Nanobody substitutions against a 4-fold beta flower protein

The surface this nanobody covers is a stretch of strands and loops where aromatic and aliphatic side chains lie among charged ones. It belongs to a 4-fold beta flower domain-containing protein from Candidatus Competibacteraceae.

Target sequence: MTLGGFGVAGDEQNGSACIPVFKWTGAYAGFFQSDSLYDRFGRYLGWREADGRVWKHDGSLLGRVMAEHYLARDQRALPERRTPQVPPVPASPPLPSPPRPHPIPWMGCRDPLEDLLRMPALGELIGRWHSPSESLTFSEAGDFQWAAADATGMASGRWELRGQELWLHWEGVEEPERRYWIIEFTGDSLLLRWLREAGRSLPFRLQREHLPSPLPPDVADESQTA

Starting nanobody sequence: DVQLVESGGGLVQPGGSLRLSCVASGFTVSDSYTGWVRQAPGKGLEWVSYITNEGFIHYADSVEGRFAISRDNAKNTLYLQMNRLKPEDTAVYYCAKEYVNPLLDPYGHKFIAGQGTQVTVSS

A model of the two together, with the target as the first chain:
Amino acid sequence: MTLGGFGVAGDEQNGSACIPVFKWTGAYAGFFQSDSLYDRFGRYLGWREADGRVWKHDGSLLGRVMAEHYLARDQRALPERRTPQVPPVPASPPLPSPPRPHPIPWMGCRDPLEDLLRMPALGELIGRWHSPSESLTFSEAGDFQWAAADATGMASGRWELRGQELWLHWEGVEEPERRYWIIEFTGDSLLLRWLREAGRSLPFRLQREHLPSPLPPDVADESQTA
Amino acid sequence: DVQLVESGGGLVQPGGSLRLSCVASGFTVSDSYTGWVRQAPGKGLEWVSYITNEGFIHYADSVEGRFAISRDNAKNTLYLQMNRLKPEDTAVYYCAKEYVNPLLDPYGHKFIAGQGTQVTVSS
């Protein structure tokens, strides 16, 4: 997957206006450029038709445009599909739009972007996360521990979740305050990008480590049953 | 130990194409950040392209659209397809494994490279 356009200037550069799209929470979620829908990072999500229906890239129905800037999925709609379109190139994302007031919910509908662009709740980050190169453990107390997978380094600090941003305050490193955009979250997988003022990094993924049960039940009982 | 062996360089006319190969041993290419670094005559080292363990790809601006990085996991081999070559692409090309910790050190300060393969683009 090629992720072009991260951190580049806004939507007006190509002559096509970008129309921002929001979750019903008011949070900025992405944009339309022409008839293509992208997330806030410029990743292609799907397309809209002239009647306002929006389809995911795999041809399944996402919903319908409502009030220009929102999507709504009618929960009673009959299943429909479209032939998937050839994905366009990734777009250069515009500057994020500020949050908006909540719309009045559309009766009988749900916000399809809440499911498609799921973000973690605070407690869902607690625990150990890893990749082949590093690990990161979040505690309820607000501390984190980082370790290189090859045991060449360790670091720690404080963490916060602010909307769609993971903030780490690293102890004893250059650029101690670092913000990581949460591009994707699935409960067990976290796709991040380090946001720097002067540069770009590529997205990287952490997987949740599922630890075995701590101790077997009744450890003393195992000794007694021998 | 980690070893990287490049091949596929040579002399080519402007507009031509070459495909570089890099056979890696001592590590799994698909678990690492790997890529191509070049050094033109009289110049410093420049990252040409790299691919992350997740498959995200970066290209230097000067080669984007002309070069394509890929890998064959069964052969533990990295490739660089170079199309529409220009005289300024003349350089020694090195296959490299980068030691990267994306949370703390996303660009790394350390990499291991092979001996390199010469690419010369000349009329």
């Amino acid at each position: 997957m090629t992720l072009g356009g991260f951190g580049v200037a806004g939507d007006e550069q190509n002559g096509s206006a970008c129309i921002p799209v929001f979750k019903w929470t008011g949070a900025y979620a992405g944009f339309f450029q022409s008839d293509s829908l992208y997330d806030r990072f410029g990743r292609y999500l799907g397309w809209r038709e002239a009647d306002g229906r929006v389809w995911k890239h795999d041809g399944s129905l996402l919903g319908r445009v409502m009030a220009e800037h929102y999507l709504a999925r009618d929960q009673r709609a009959l299943p429909e599909r479209r032939t998937p379109q050839v994905p366009p190139v990734p777009a250069s994302p515009p500057l994020p739009s500020p949050p908006r007031p909540h719309p009045i919910p559309w009766m009988g509908c749900r916000d399809p972007l809440e499911d498609l662009l799921r973000m973690p709740a605070l407690g869902e980050l607690i625990g150990r996360w890893h990749s082949p190169s590093e690990s990161l453990t979040f505690s309820e107390a607000g501390d984190f521990q980082w370790a290189a997978a090859d045991a060449t380094g360790m670091a720690s600090g404080r963490w916060e979740l602010r909307g769609q941003e993971l903030w780490l305050h690293w102890e004893g490193v250059e650029e101690p305050e670092r913000r990581y955009w949460i591009i994707e979250f699935t409960g067990d997988s976290l796709l991040l990008r380090w946001l720097r003022e002067a540069g770009r990094s590529l997205p990287f993924r952490l997987q949740r480590e599922h630890l075995p049960s701590p101790l077997p039940p009744d450890v003393a009982d195992e000794s007694q049953t021998a | 130990d980690v070893q990287l062996v490049e091949s596929g360089g040579g002399l080519v006319q402007p507009g031509g194409s070459l495909r570089l190969s890099c056979v890696a041993s001592g590590f799994t290419v698909s678990d690492s950040y790997t890529g191509w670094v070049r050094q033109a005559p009289g110049k410093g080292l420049e990252w040409v392209s790299y691919i992350t363990n997740e498959g995200f790809i970066h290209y230097a601006d000067s080669v984007e659209g002309r070069f394509a990085i890929s890998r064959d996991n069964a052969k533990n081999t990295l490739y660089l397809q170079m199309n529409r070559l220009k005289p300024e692409d003349t350089a020694v090309y090195y296959c490299a494994k980068e030691y990267v910790n994306p949370l703390l050190d996303p660009y790394g300060h350390k990499f291991i490279a092979g001996q390199g393969t010469q690419v010369t683009v000349s009329s």

All structures here are computer models, and every effect on binding is predicted from them, not measured. Residues are numbered sequentially along each chain, not by an antibody scheme. Substitutions are always in the binder, and each mutant is made from and compared with the baseline, the best design so far.

1. The starting design has no reliably modelled placement, so the partners of its Leu103 are unknown. How would Leu103→Tyr change the binder's engagement with the target? Result: Predicted engagement is about the same, and the baseline stays. The mutant's placement is also uncertain, so contacts offer no explanation.

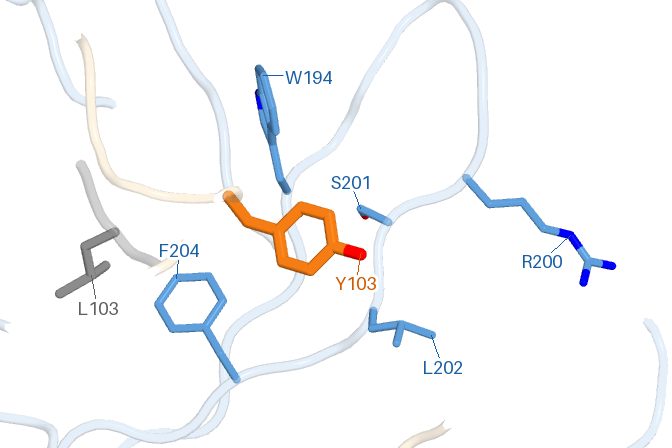
Leu103→Tyr, with the old binder laid onto the new pose, shows the old side chain in gray, the new in orange, and target residues including Trp194, Leu202 and Phe204 in blue. In every panel, a dashed line is a polar contact in that particular model; the text goes by what most predictions agree on, which may be fewer bonds.

2. Binder Glu54 and Phe56 likewise have no assignable contacts. Do Glu54→His and Phe56→Leu strengthen binding? Result: No, predicted binding gets weaker, and neither is kept. The pair removes a negative charge and a phenyl ring, but without a dependable structure the cause remains open.

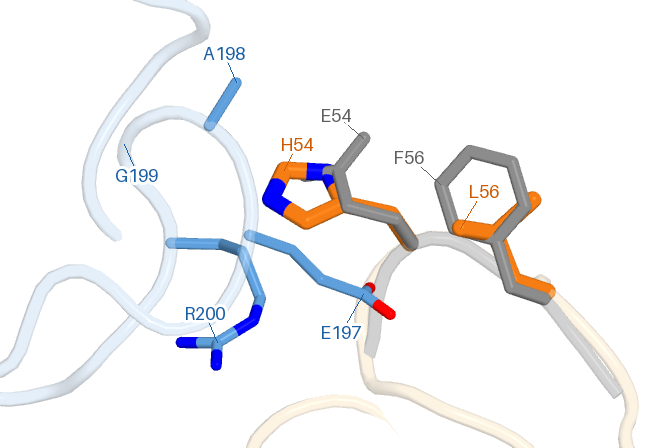
Glu54→His and Phe56→Leu appear near target Glu197 to Arg200, with the old binder laid onto the new pose.

3. The partners of binder Asn101 are also unknown. Does Asn101→Gln make a better or a worse binder? Result: A far better one in the prediction, and it becomes the baseline. The complex now has a defined arrangement, with Gln101 resting against target Trp146. An extra methylene probably lets the same amide group reach across that ring.

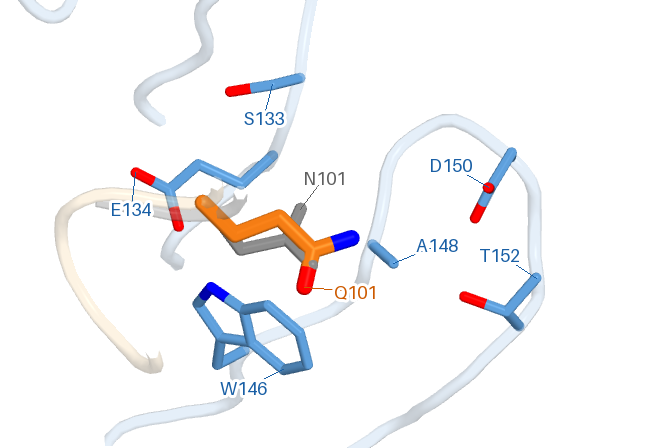
Asn101→Gln is shown with target Ser133, Glu134, Trp146 and Ala148.

4. Binder Glu54 forms a salt bridge with target Arg205, and binder Pro106 lies against target Trp194. How do Glu54→Tyr and Pro106→Tyr affect the thermodynamic favourability of binding? Result: Computed favourability goes down sharply, and the baseline stands. The binder loses its defined placement. The missing charge pair, crowding by a new ring, or both could be responsible.

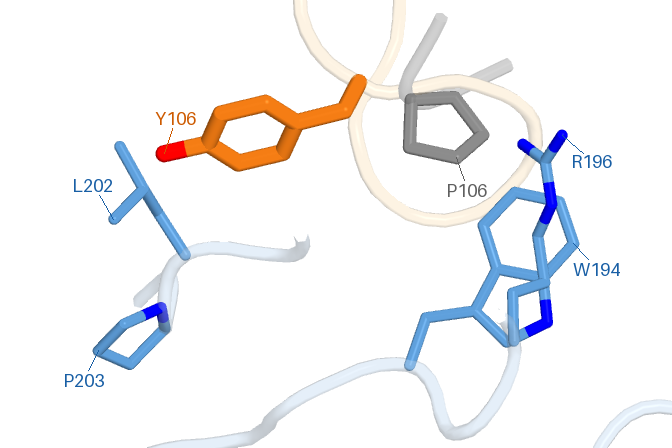
Pro106→Tyr is shown with target Trp194, Arg196, Leu202 and Pro203.

5. Binder Thr52 contacts target Leu202, while binder Pro106 still meets target Trp194. Which direction does binding move with Thr52→Ser and Pro106→Ser? Result: Upward in the prediction, and both are carried forward. Ser52 only grazes target Leu202, Ser106 has no consistent partner, and binder Tyr107 loses contact with target Arg196. These contacts do not explain the gain, though smaller, less constrained residues may help their neighbours settle.

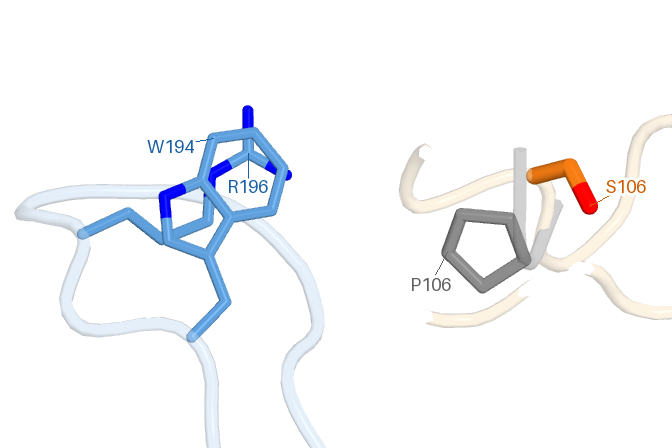
Pro106→Ser is shown with target Trp194 and Arg196.

6. Binder Tyr107 lies against target Arg200 and Leu202, and binder Gly108 brushes the same arginine. Consider Tyr107→Asp with Gly108→Glu. Do they raise, lower, or preserve binding? Result: They greatly lower predicted binding and are dropped. The binder shifts, Asp107 pairs with target Arg196, and Glu108 finds no lasting partner. The new salt bridge apparently cannot repay the loss of aromatic packing, glycine's backbone freedom, or both.

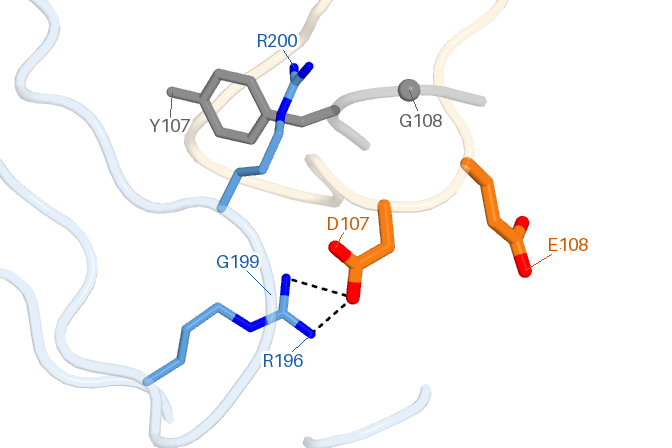
Tyr107→Asp and Gly108→Glu appear near target Arg196, Gly199 and Arg200, with the old binder laid onto the new pose.

7. Binder Glu54 both presses against target Arg205 and pairs with its charge, while binder Gln101 contacts target Ser133, Glu134 and Trp146. How would Glu54→Asp and Gln101→Val change engagement? Result: Modelled engagement weakens greatly, so the baseline stays. Asp54 keeps the salt bridge but loses the packing, Val101 keeps the same neighbours, and binder His58 gains contact with target Leu202. Both new side chains are shorter, which suggests that reach matters, but their effects cannot be separated.

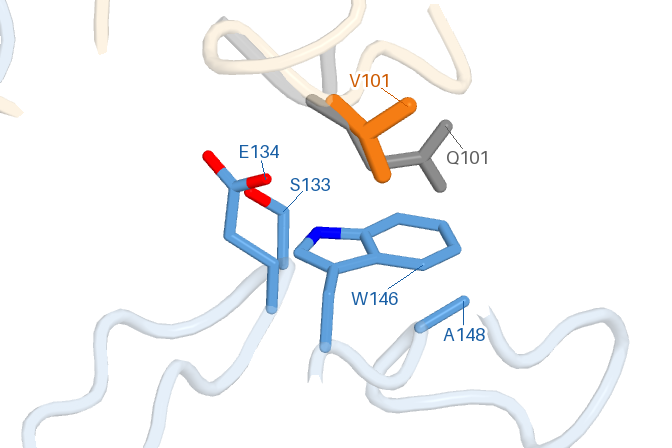
Gln101→Val is shown with target Ser133, Glu134, Trp146 and Ala148.

8. Binder Leu103 nestles among target Glu134, Leu136, Trp146, Trp170, Tyr180 and Phe204, and its backbone hydrogen-bonds to the target. Binder Asp105 touches target Trp194 and pairs with target Arg196. Do Leu103→Asp and Asp105→Asn strengthen binding? Result: No, predicted binding gets far weaker, and both are discarded. No reliable placement remains. Putting a carboxylate into a largely nonpolar pocket is a likely cost, and losing the salt bridge may add to it.

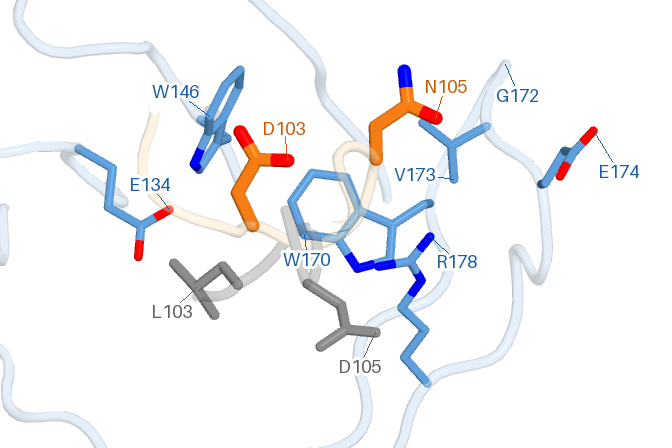
Leu103→Asp and Asp105→Asn appear near target Glu134, Trp146, Trp170 and Arg178, with the mutant laid onto the earlier design's pose.

9. Binder Ser52 makes only glancing contact with target Leu202. Does Ser52→Tyr make a better or a worse binder? Result: A far worse one by prediction, so serine stays. The model no longer places the binder with confidence. Since threonine and serine both allow a defined complex, this position probably lacks room for a ring.

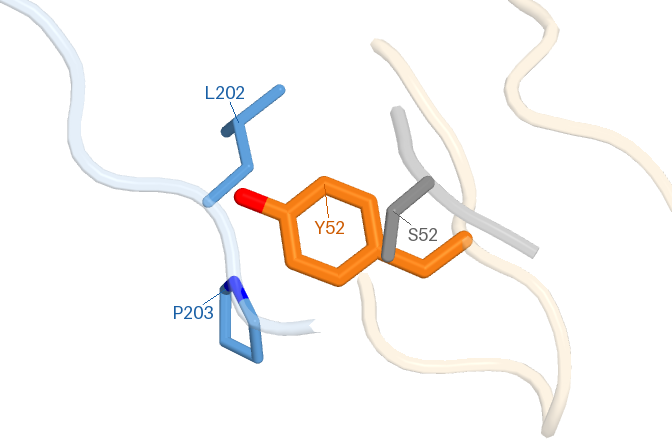
Ser52→Tyr is shown with target Leu202 and Pro203.

10. Binder Leu104 sits against target Trp146 and Trp170, with its backbone hydrogen-bonded to target Arg178. How does Leu104→Tyr affect the favourability of binding? Result: Computed favourability falls steeply, and leucine is retained. The mutant has no settled arrangement on the target. A longer, flat side chain with a polar tip may not fit where branched leucine does, even among aromatic neighbours.

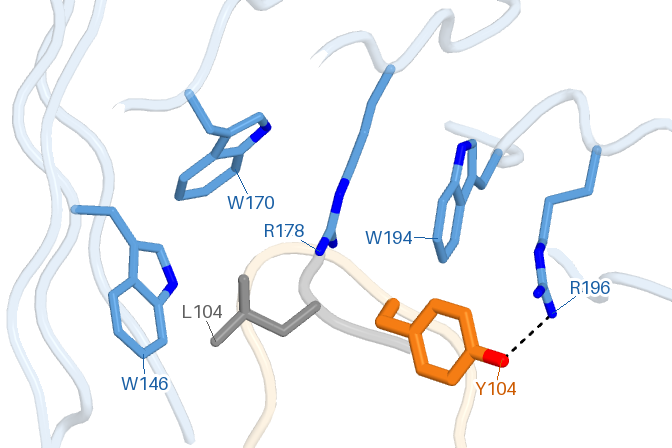
Leu104→Tyr is shown with target Trp146, Trp170, Arg178 and Trp194.

11. Binder Tyr50 contacts target Arg200 and Leu202, while binder Asp105 meets target Trp194 and pairs with target Arg196. Which direction does binding move with Tyr50→Glu and Asp105→Trp? Result: Predicted binding moves upward, and this mutant becomes the baseline. Glu50 forms a salt bridge with target Arg200 and still touches Leu202, whereas Trp105 merely skims target Trp146. Binder His58 gains contact with target Arg200 and Leu202, and binder Gln101 with target Ala148. The new charge pair plausibly helps, but neither substitution is tested alone.

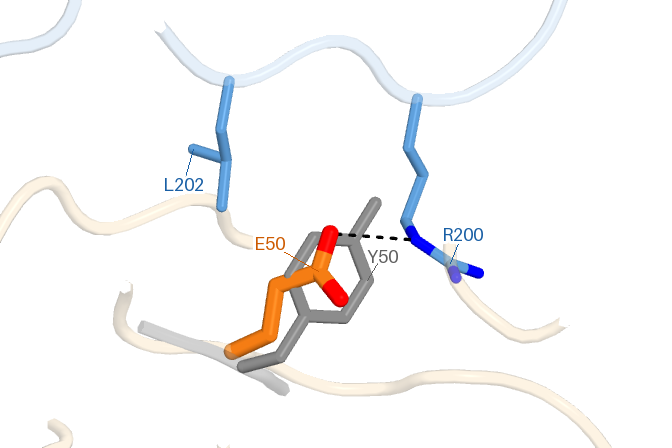
Tyr50→Glu is shown with target Arg200 and Leu202.

12. Binder Gln101 contacts target Ser133, Glu134, Trp146 and Ala148, and binder Ser106 now hydrogen-bonds to target Arg196. Consider Gln101→Phe with Ser106→Lys. Do they raise, lower, or preserve binding? Result: They lower predicted binding and are not kept. Phe101 has the same neighbours, Lys106 pairs with target Glu174, and binder Tyr33 and Trp105 gain contact with target Leu202 and Trp194, respectively. However, binder Val100 loses its backbone hydrogen bond to target Ser133, and binder Tyr107 loses its contact with target Ser201 and its hydrogen bond to the backbone of target Leu202. The larger residues may disturb the binder's loop enough to outweigh the gains.

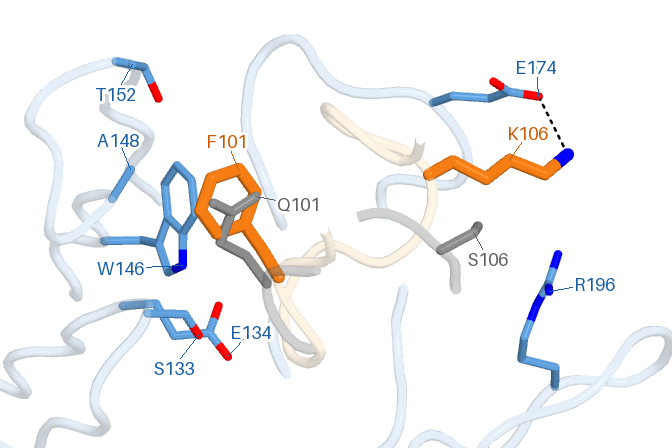
Gln101→Phe and Ser106→Lys are shown with target Ser133, Trp146, Glu174 and Arg196.

13. Binder Leu103 occupies the pocket formed by target Glu134, Leu136, Trp146, Trp170, Tyr180, Phe204 and Leu206. How would Leu103→Asp alone change engagement? Result: Predicted engagement weakens greatly, and the baseline holds. Asp103 touches only target Glu134, a like charge. The binder shifts: its Val100 and Gln101 lose contacts around target Ser133, while its Tyr33 meets target Leu202 and Pro203 and its Phe56 meets target Arg43. Lost hydrophobic burial and charge repulsion are the likely causes. Tyrosine's neutral result here says little about pocket size, since it comes from a design with no defined placement.

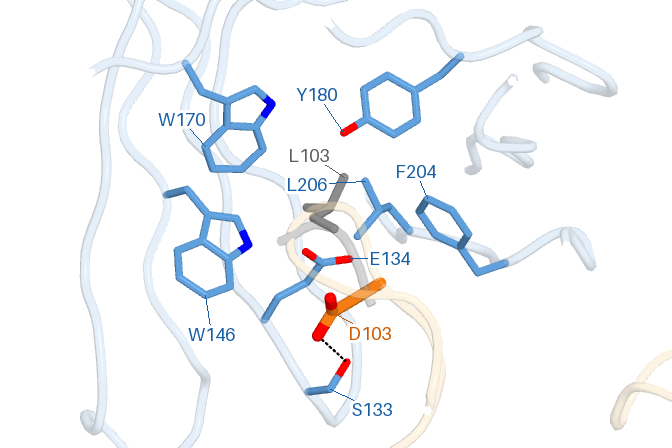
Leu103→Asp is shown with target Glu134, Trp146, Trp170, Tyr180 and Phe204.

14. Binder Gln101 spans target Ser133, Glu134, Trp146 and Ala148, while binder Trp105 lightly touches target Trp146. Do Gln101→Asn and Trp105→Asn strengthen binding? Result: No, predicted binding gets weaker, and neither is adopted. Asn101 retains only target Trp146, and Asn105 brushes target Arg178 and Trp194. Target Leu202 loses binder His58 and gains binder Tyr33. The reduced reach at position 101 agrees with mutant 3, although the change at 105 may contribute.

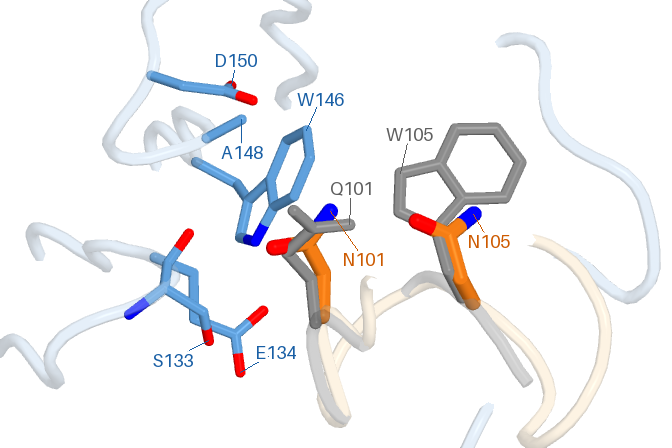
Gln101→Asn and Trp105→Asn are shown with target Ser133, Glu134, Trp146 and Ala148.

The best design overall is mutant 11, which carries Tyr50→Glu, Thr52→Ser, Asn101→Gln, Asp105→Trp and Pro106→Ser. Its interface is confidently modelled, and it is predicted to bind far better than the start.

Final sequence: DVQLVESGGGLVQPGGSLRLSCVASGFTVSDSYTGWVRQAPGKGLEWVSEISNEGFIHYADSVEGRFAISRDNAKNTLYLQMNRLKPEDTAVYYCAKEYVQPLLWSYGHKFIAGQGTQVTVSS

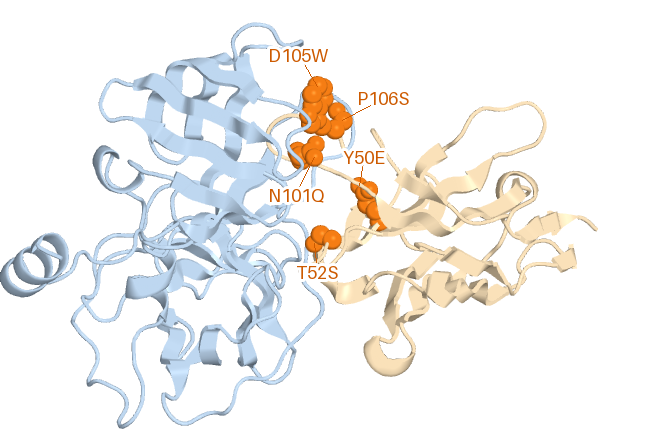
The whole final complex shows the target in pale blue, the binder in pale orange, and side chains that differ from the start as orange spheres.

The predictions favour a binder whose Leu103 fills the target's aromatic pocket, with its Leu104 alongside against target Trp146, Trp170 and Val173. Backbone hydrogen bonds from binder Val100, Leu103 and Leu104 secure this loop. Glutamine is preferred at binder position 101, where it reaches across target Trp146, and it is the only gain traced to a single substitution.

Around that core, the favoured design pairs binder Glu50 and Glu54 with target Arg200 and Arg205, respectively. Binder Tyr107 and His58 lie against target Arg200 and Leu202, and binder Phe56 against a patch including target Pro84, Leu191 and Pro203. Serine suits binder positions 52 and 106, while the role of Trp105 is unclear. These preferences rest mostly on modelled contacts and paired substitutions, so they are less certain.

The predictions argue most clearly against aspartate at binder position 103, tyrosine at 52 or 104, and asparagine at 101. More tentatively, they disfavour replacing Glu54, adding bulk at 106, or placing acids at 107 and 108, even when a new salt bridge appears.